The target is a DUF3781 domain-containing protein from Streptococcus. Its site spans helices, strands and loops, mixing charged side chains with hydrophobic patches.

Target sequence: MKEILLASLDKFHTTDLGKVRLQKNLLLREENPVLWAKGFIQRSETKISHKEKNFYVSDNYIVLAINTSSYTIITGHKE

The starting binder, an antibody Fv: VH: QVQLVQSGAEVKKPGASVKVSCKAFGYTFTSDVMHWVRQAPGQGLEWVGWIYIDPDKPNYAQKFQGRVTMTRDTSISTAYMELSRLRSDDTAVYYCARHDWDEEDSIIWGQGTMVTVSS VL: DIQMTQSPSSVSASVGDRVTIACRASESISNHLNWYQQRPGKAPQLLIYAASNLASGVPSRFSGSGSGTDFTLTINSLQPEDFATYYCQQLKSADHTFGGGTKLEIK

This is the structural model for those sequences.
């Protein structure tokens, strides 16, 4: 599962609302939200789960929701 | 159970303003955005804008820029849409709506608020 | 703003028919497109999200396809409850533009 995301890392994108969600829900101030999300996916401690068409990339504090059809970063939330 | 309950119908004259409320139940009001959508009688759906509830950051459709104001009162879990300088073609049902946190598989709509603008 | 053009504006069909509704975006929206069903006097209901994914509780006779600018909603074997108006909506840009709608009427 994680290999698929890592092999396609350069394909990830988001919507204008998706950028707002990442910035506000995760308190991202000085980073590009998409660049930050790509870094989060690459961390060794992150876990991947797959439910229907979405991948969920998580650690103990944060979860990202990613659409598997378009590699769209939908949103992120603190746990 | 998540629910959005809107204020009652309004009848207004051209040039007036209307403020529609949308009270949220059964979820954390401040976790995402509230959308506003309208529909004139016999016509299609028209997106008016969204407001990110915390912090208070609205985004309006260009057509409504300068006439619409979206606000909220987090102490009573209520979002508001105010439309000023009303015209007869603003007659419509106004809906509030929101998505779940991963937003793609669920949308919750208010019951709609009829606003009639008549001369 | 991204313009969404829906066709046809109306279609007459019978129970059991297969119906296809088209939606075209003025620029690429990737797969950031929703389909809604609206019955008279009711709020819209989500049918399809992200172009091709059925929303929870939506019957499998509904399907969506497309990417980029051209999208299609297909209803196989129409049921009496399917006679409604259908809307597409793009969510790629900050302005979440709707198509003009397609009214599906009983023949």
């Amino acid at each position: 599962m994680k290999e698929i995301l890592l092999a396609s890392l350069d394909k990830f994108h988001t919507t204008d609302l998706g950028k707002v969600r990442l910035q506000k829900n995760l308190l991202l101030r000085e980073e590009n939200p998409v660049l930050w999300a790509k870094g989060f996916i690459q961390r060794s401690e992150t876990k991947i789960s797959h439910k229907e068409k979405n991948f969920y990339v998580s650690d103990n504090y944060i979860v990202l929701a990613i659409n598997t059809s378009s590699y769209t970063i939908i949103t992120g939330h603190k746990e | 159970q998540v629910q959005l309950v809107q204020s009652g119908a309004e009848v207004k004259k051209p040039g007036a303003s209307v403020k529609v409320s949308c009270k949220a139940f059964g979820y954390t009001f401040t976790s995402d955005v509230m959308h506003w959508v309208r529909q004139a009688p016999g016509q299609g759906l028209e997106w008016v804008g969204w407001i990110y509830i915390d912090p208070d950051k609205p985004n309006y459709a260009q057509k409504f820029q300068g006439r619409v104001t979206m606000t909220r009162d987090t102490s009573i879990s209520t979002a508001y849409m105010e439309l000023s300088r009303l015209r007869s073609d603003d007659t419509a049902v106004y809906y509030c709506a929101r998505h779940d946190w991963d937003e793609e598989d669920s949308i919750i709509w208010g019951q709609g608020t009829m606003v009639t603008v008549s001369s | 703003d991204i313009q969404m053009t829906q066709s046809p504006s109306s279609v007459s069909a019978s129970v059991g028919d297969r119906v296809t509704i088209a939606c075209r975006a003025s620029e690429s929206i990737s797969n950031h497109l929703n389909w809604y069903q609206q019955r008279p006097g009711k709020a819209p209901q989500l049918l399809i999200y992200a172009a091709s994914n059925l929303a929870s509780g939506v019957p499998s006779r509904f399907s969506g396809s497309g990417s980029g600018t051209d999208f299609t909603l297909t209803i196989n074997s129409l049921q009496p409850e399917d006679f409604a108006t259908y809307y597409c909506q793009q969510l790629k840009s900050a302005d979440h533009t709707f198509g003009g709608g397609t009214k599906l009427e009983i023949k």

All structures here are computed rather than measured, so every binding effect is a prediction. Binder residues are marked heavy or light and numbered sequentially along each chain; unmarked residues are the target's. Each design is made from, and compared with, the best so far, the incumbent.

## Design 1

Heavy E104 hydrogen-bonds to N67 and rests against I74, while light S93 grazes D16. Would heavy E104→L / light S93→R change how strongly the antibody binds?

Result: Yes, it is predicted to bind more strongly, and this design becomes the incumbent. The leucine lies against N67, T72 and I74, and the arginine forms a salt bridge with D16. Broader packing, charge pairing or both may explain the gain.

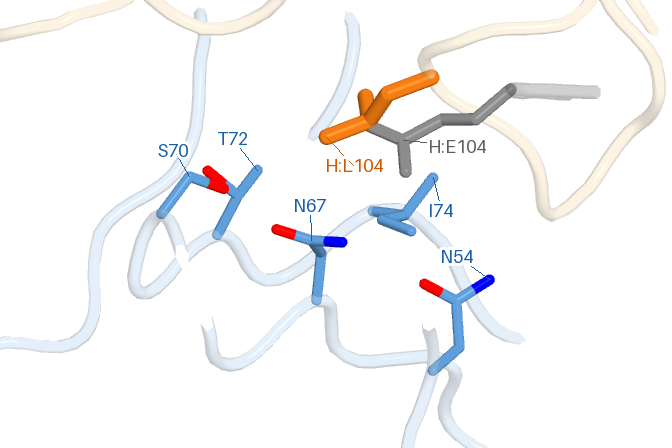
Heavy E104→L beside N54, N67, S70, T72 and I74, with the old side chain gray, the new orange and target residues blue. Throughout, dashed lines are the polar contacts of just the one model drawn; the text follows the consensus of the predictions, so the two can differ.

## Design 2

Heavy S31 brushes N25, and heavy D105 has a salt bridge with K53. Does heavy S31→D / heavy D105→Y make a weaker binder?

Result: Yes, weaker in the prediction. Heavy D31 gains a backbone hydrogen bond to N25, but the tyrosine only skims S70 and T72, and heavy D102 loses contacts with N54 and Y56. Giving up the K53 charge pair probably contributes.

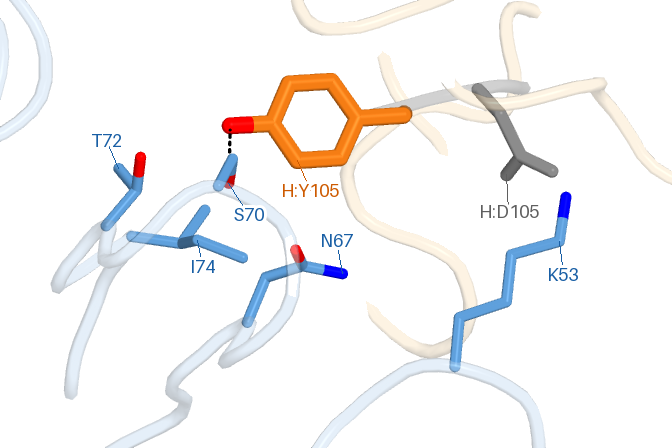
Heavy D105→Y near K53, N67, S70, T72 and I74.

## Design 3

Light H32 hydrogen-bonds to H13 and sits against T15; light R93 pairs with D16. Is binding tighter, looser or the same with light H32→R / light R93→K?

Result: Predicted to be much looser. No reliable pose emerges, so contacts cannot explain why.

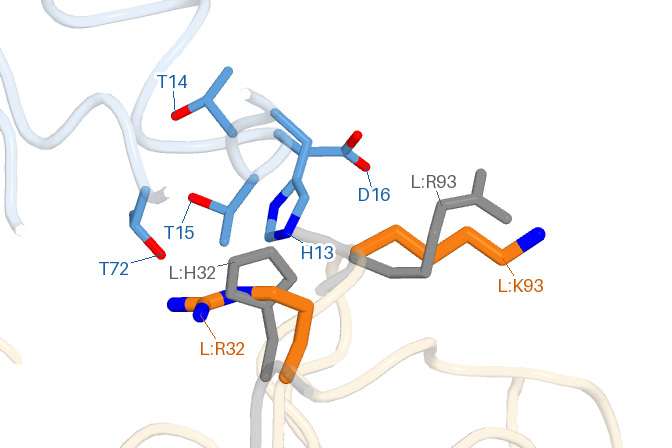
Light H32→R / light R93→K laid onto the incumbent's pose, near H13, T15 and D16.

## Design 4

Heavy D102 hydrogen-bonds to Y56 and, through backbone, to N54; light R93 bridges to D16. Is heavy D102→Y / light R93→S positive, negative or null for affinity?

Result: Negative, as modelled. The tyrosine meets Y56 and H77 without those hydrogen bonds, and the serine hardly reaches D16. The new packing apparently cannot repay the lost polar contacts.

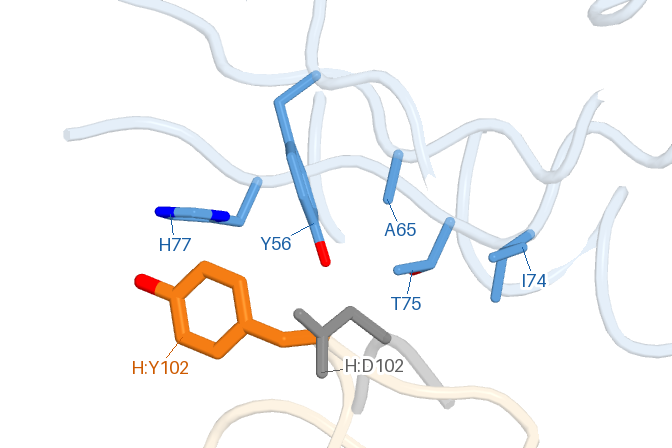
Heavy D102→Y near Y56, A65, I74, T75 and H77.

## Design 5

Heavy Y52 lies along R21 and K24 and hydrogen-bonds to N25; light Y49, in the framework, grazes K53 and N67. What does heavy Y52→D / light Y49→M do to target engagement?

Result: Much weaker engagement is predicted. The pose is uncertain, though a short aspartate would plausibly miss the ring's packing.

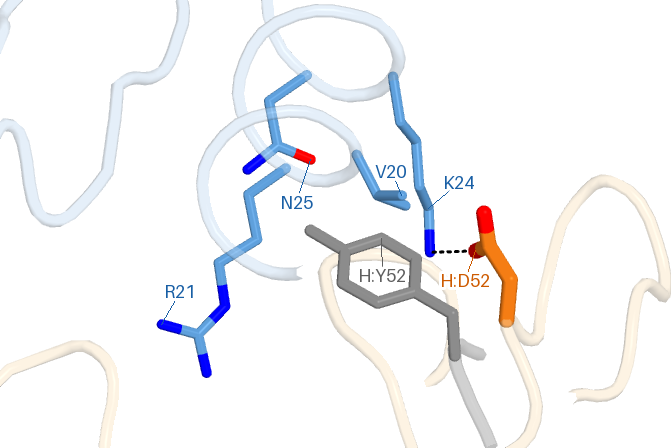
Heavy Y52→D beside V20, R21, K24 and N25.

## Design 6

Heavy Y52 contacts R21, K24 and N25, heavy H99 has no lasting target partner, and light S56 hydrogen-bonds to K53. What is the likely effect of heavy Y52→M / heavy H99→Y / light S56→D?

Result: A predicted loss in binding. The methionine covers V20, R21 and K24 without bonding to N25, and heavy Y99 finds no partner either. Light D56 pairs with K53 but approaches acidic E52. A flexible chain may replace a ring poorly, though no mutation is isolated.

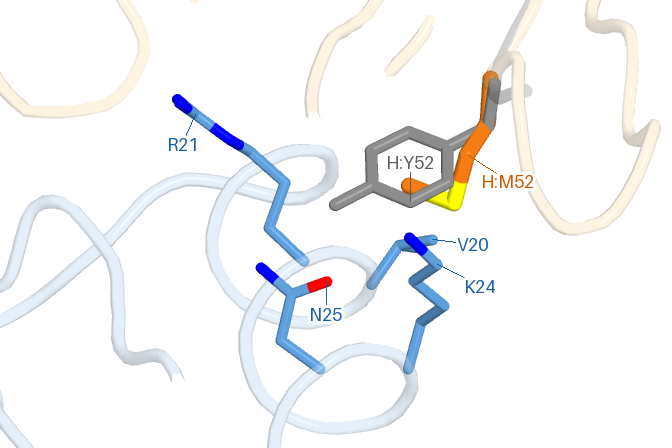
Heavy Y52→M beside V20, R21, K24 and N25.

## Design 7

Heavy Y52 leans on R21 and K24, heavy D105 pairs with K53, and light N31 hydrogen-bonds to the S70 backbone. Would heavy Y52→Q / heavy D105→N / light N31→S alter binding?

Result: Yes, computed binding is far weaker, with no dependable pose. Disturbing several contacts together may be too costly.

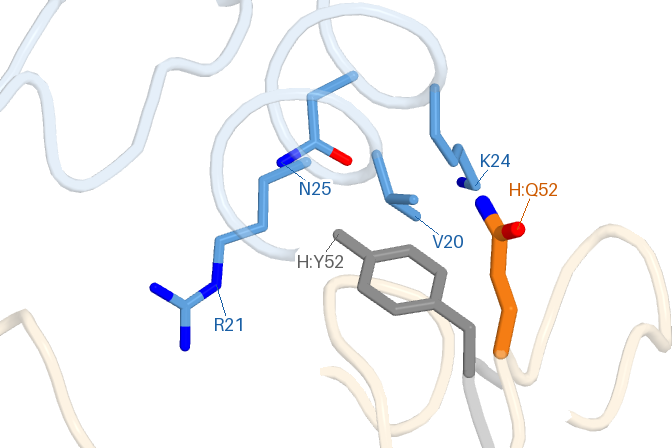
Heavy Y52→Q beside V20, R21, K24 and N25.

## Design 8

Heavy W101 covers Y56, A65, T75 and H77, heavy D102 bonds to N54 and Y56, and light H32 to H13. Does heavy W101→A / heavy D102→M / light H32→Y weaken the binder?

Result: Yes, greatly, by prediction. The antibody cannot be placed reliably, but shrinking tryptophan to alanine could remove substantial packing.

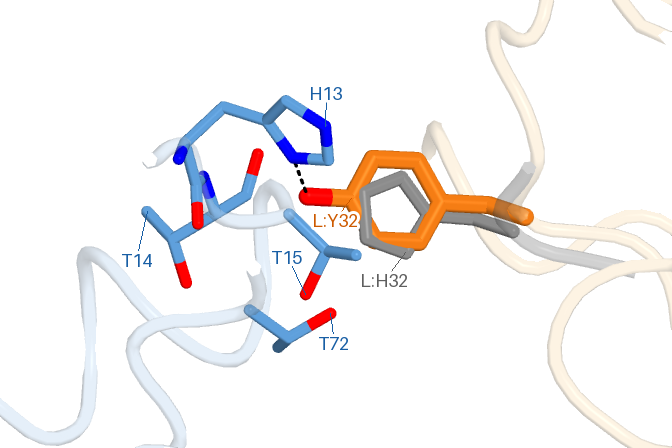
Light H32→Y near H13, T14, T15 and T72.

## Design 9

Light N31 bonds to S70 and light H32 to H13, while light Y49 brushes K53 and N67. What is the verdict on light N31→S / light H32→Y / light Y49→D: tighter, looser or the same?

Result: Far looser, as computed. Without a trustworthy pose, the cause stays open.

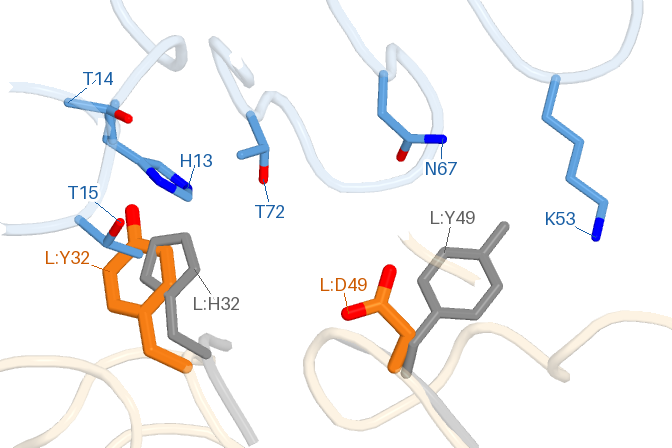
Light H32→Y / light Y49→D laid onto the incumbent's pose, near H13, T15, K53 and N67.

## Design 10

Light N53 hydrogen-bonds to S69; light Y49 just reaches K53 and N67, as light L91 does T15. How does light Y49→K / light N53→L / light L91→V rate for affinity?

Result: Strongly negative in the prediction, with the pose unresolved. Leucine's side chain cannot hydrogen-bond to S69, which is one possible cost.

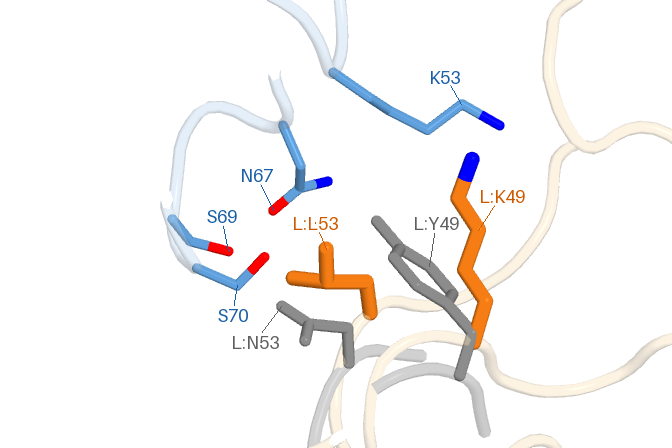
Light N53→L / light Y49→K near K53, N67, S69 and S70.

## Design 11

Light H32 sits against H13 and T15, and light A50 skims S70. What follows for engagement from light H32→T / light A50→Y?

Result: Much weaker engagement is expected. No clear pose distinguishes lost histidine contacts from possible crowding by tyrosine.

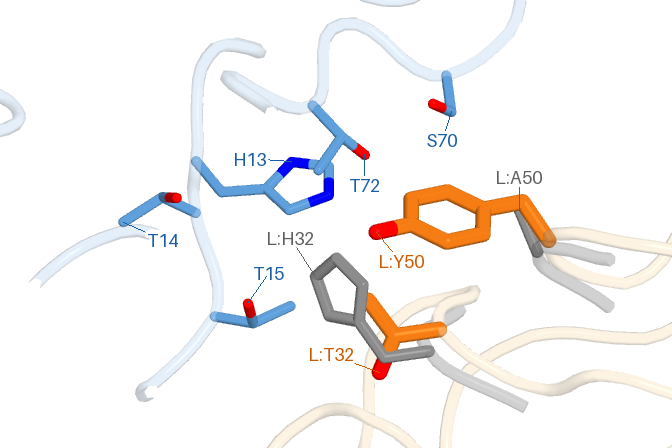
Light H32→T / light A50→Y near H13, T15, S70 and T72.

## Design 12

Heavy L104 rests on N67, T72 and I74, and light H96 grazes L17. What is the likely effect of heavy L104→Q / light H96→I?

Result: A modelled loss in binding. The glutamine keeps only I74, the isoleucine has no stable contact, and the pose shifts. This patch seems to prefer leucine to glutamine or glutamate, although neither comparison isolates the position.

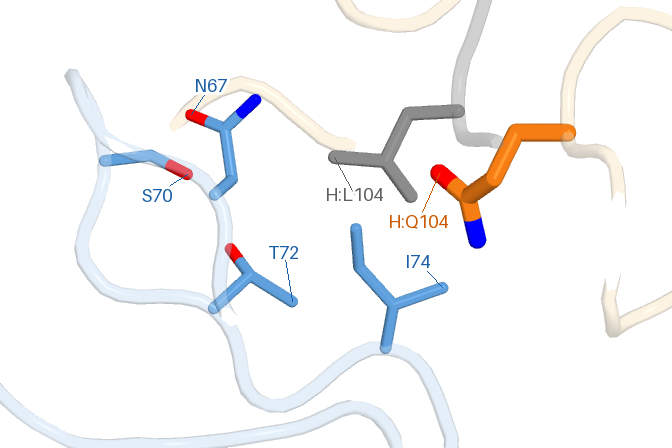
Heavy L104→Q near N67, S70, T72 and I74.

## Design 13

Heavy S31 brushes N25, heavy P55 has no consistent contact, and light S56 hydrogen-bonds to K53. Would heavy S31→D / heavy P55→T / light S56→D bind any differently?

Result: Yes, more strongly by prediction, making this the incumbent. Light D56 forms a salt bridge with K53, heavy T55 meets K24, and heavy D31 grazes H77, while heavy Y52 loses its N25 bond. The charge pair may help, but both aspartates also appear in designs predicted weaker, so their companions seem to matter.

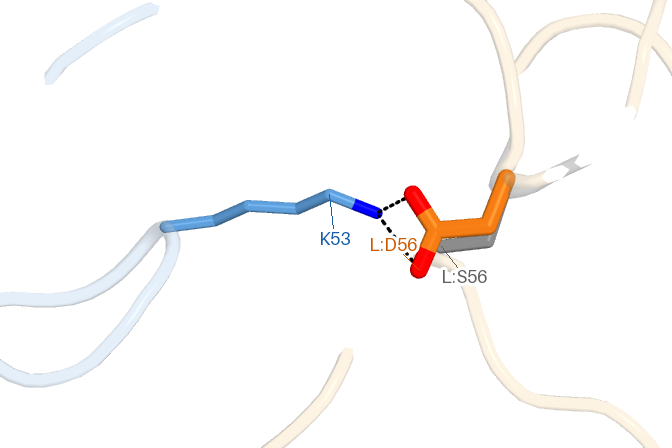
Light S56→D beside K53.

## Design 14

Heavy D32 has a salt bridge with R21, and heavy W50 presses against L17. Is the binder weaker after heavy D32→E / heavy W50→V?

Result: Yes, much weaker as modelled. The glutamate scarcely meets R21, the valine loses L17, and packing by heavy Y52 and heavy T55 disappears. Preserving charge and hydrophobicity seems insufficient when size and shape change.

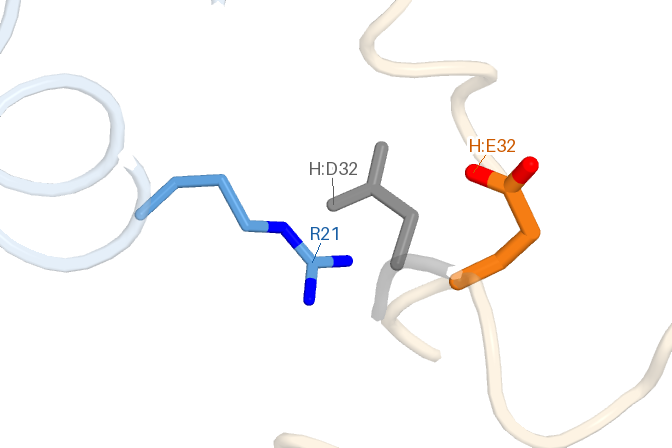
Heavy D32→E beside R21.

## Design 15

Light N31 and light N53 hydrogen-bond to S70 and S69 respectively, and light H96 skims L17. Is light N31→H / light N53→Y / light H96→R tighter, looser or the same?

Result: Far looser, in the prediction. No credible pose shows why, though rings may fit poorly where the asparagines sit.

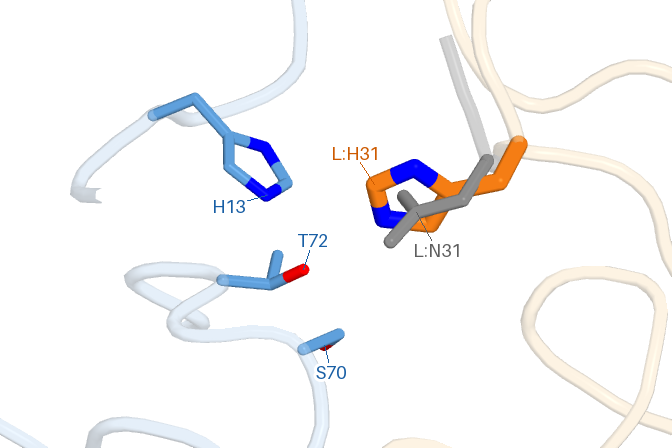
Light N31→H near H13, S70 and T72.

## Design 16

Heavy Y52 now lies against L17, V20, R21 and K24, and light A94 makes a backbone hydrogen bond to D16. Is heavy Y52→F / light A94→L positive, negative or null for affinity?

Result: Positive, as computed, and both mutations are kept. The phenylalanine retains the same contacts, and the leucine packs against D16 and L17. Light K92 gains a salt bridge with D16, while heavy D32 loses its bridge with R21. The hydroxyl appears dispensable, and extra nonpolar contact may supply the gain.

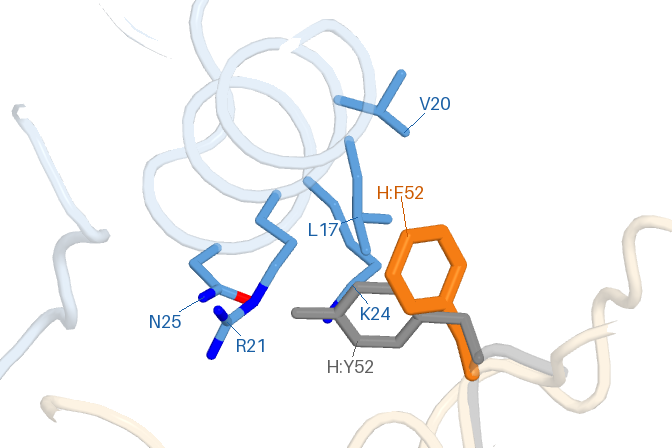
Heavy Y52→F beside L17, V20, R21, K24 and N25.

## Design 17

Heavy W101 covers A65, T75 and H77, with a backbone hydrogen bond to R21; light H32 contacts H13, T14 and T15. What does heavy W101→M / light H32→D mean for engagement?

Result: Weaker engagement is predicted. The methionine keeps only H77, while the aspartate still bonds to H13 but packs against T15 alone. Heavy D102 also loses Y56. The rings probably provide surface that their replacements cannot.

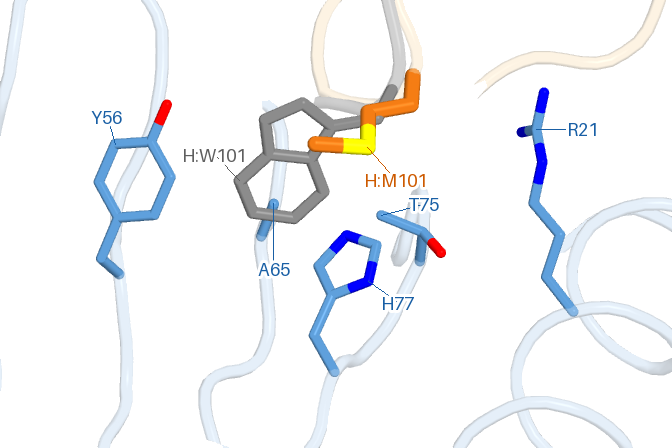
Heavy W101→M near R21, Y56, A65, T75 and H77.

## What the target wants

Design 16 is the best overall, predicted to bind far better than the start. It carries heavy S31→D / heavy Y52→F / heavy P55→T / heavy E104→L / light S56→D / light S93→R / light A94→L.

Its sequence: VH: QVQLVQSGAEVKKPGASVKVSCKAFGYTFTDDVMHWVRQAPGQGLEWVGWIFIDTDKPNYAQKFQGRVTMTRDTSISTAYMELSRLRSDDTAVYYCARHDWDELDSIIWGQGTMVTVSS VL: DIQMTQSPSSVSASVGDRVTIACRASESISNHLNWYQQRPGKAPQLLIYAASNLADGVPSRFSGSGSGTDFTLTINSLQPEDFATYYCQQLKRLDHTFGGGTKLEIK

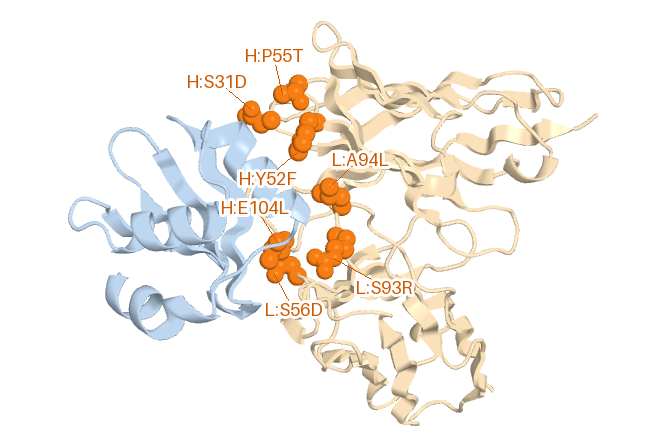
The final complex, with the target pale blue, the binder pale orange and side chains that differ from the start as orange spheres.

Because every design combines mutations, preferences at single positions are inferences. The predictions favor aromatic rings at heavy 50 and heavy 52 against the helix bearing L17, and tryptophan at heavy 101 over A65, T75 and H77. They also favor leucine at heavy 104, by T72 and I74, and at light 94, by L17.

Around that packing, they favor complementary charge: basic light 92 and light 93 for D16, acidic heavy 105 and light 56 for K53. Hydrogen bonds come from light H32 to H13, heavy D102 to Y56, and light N31 and light N53 to S70 and S69.

The predictions argue against trading the interface rings for smaller or flexible side chains, making heavy 104 polar, or removing those charge and hydrogen-bond partners. Light H32 deserves particular caution, since every design that replaces it is predicted to bind more weakly.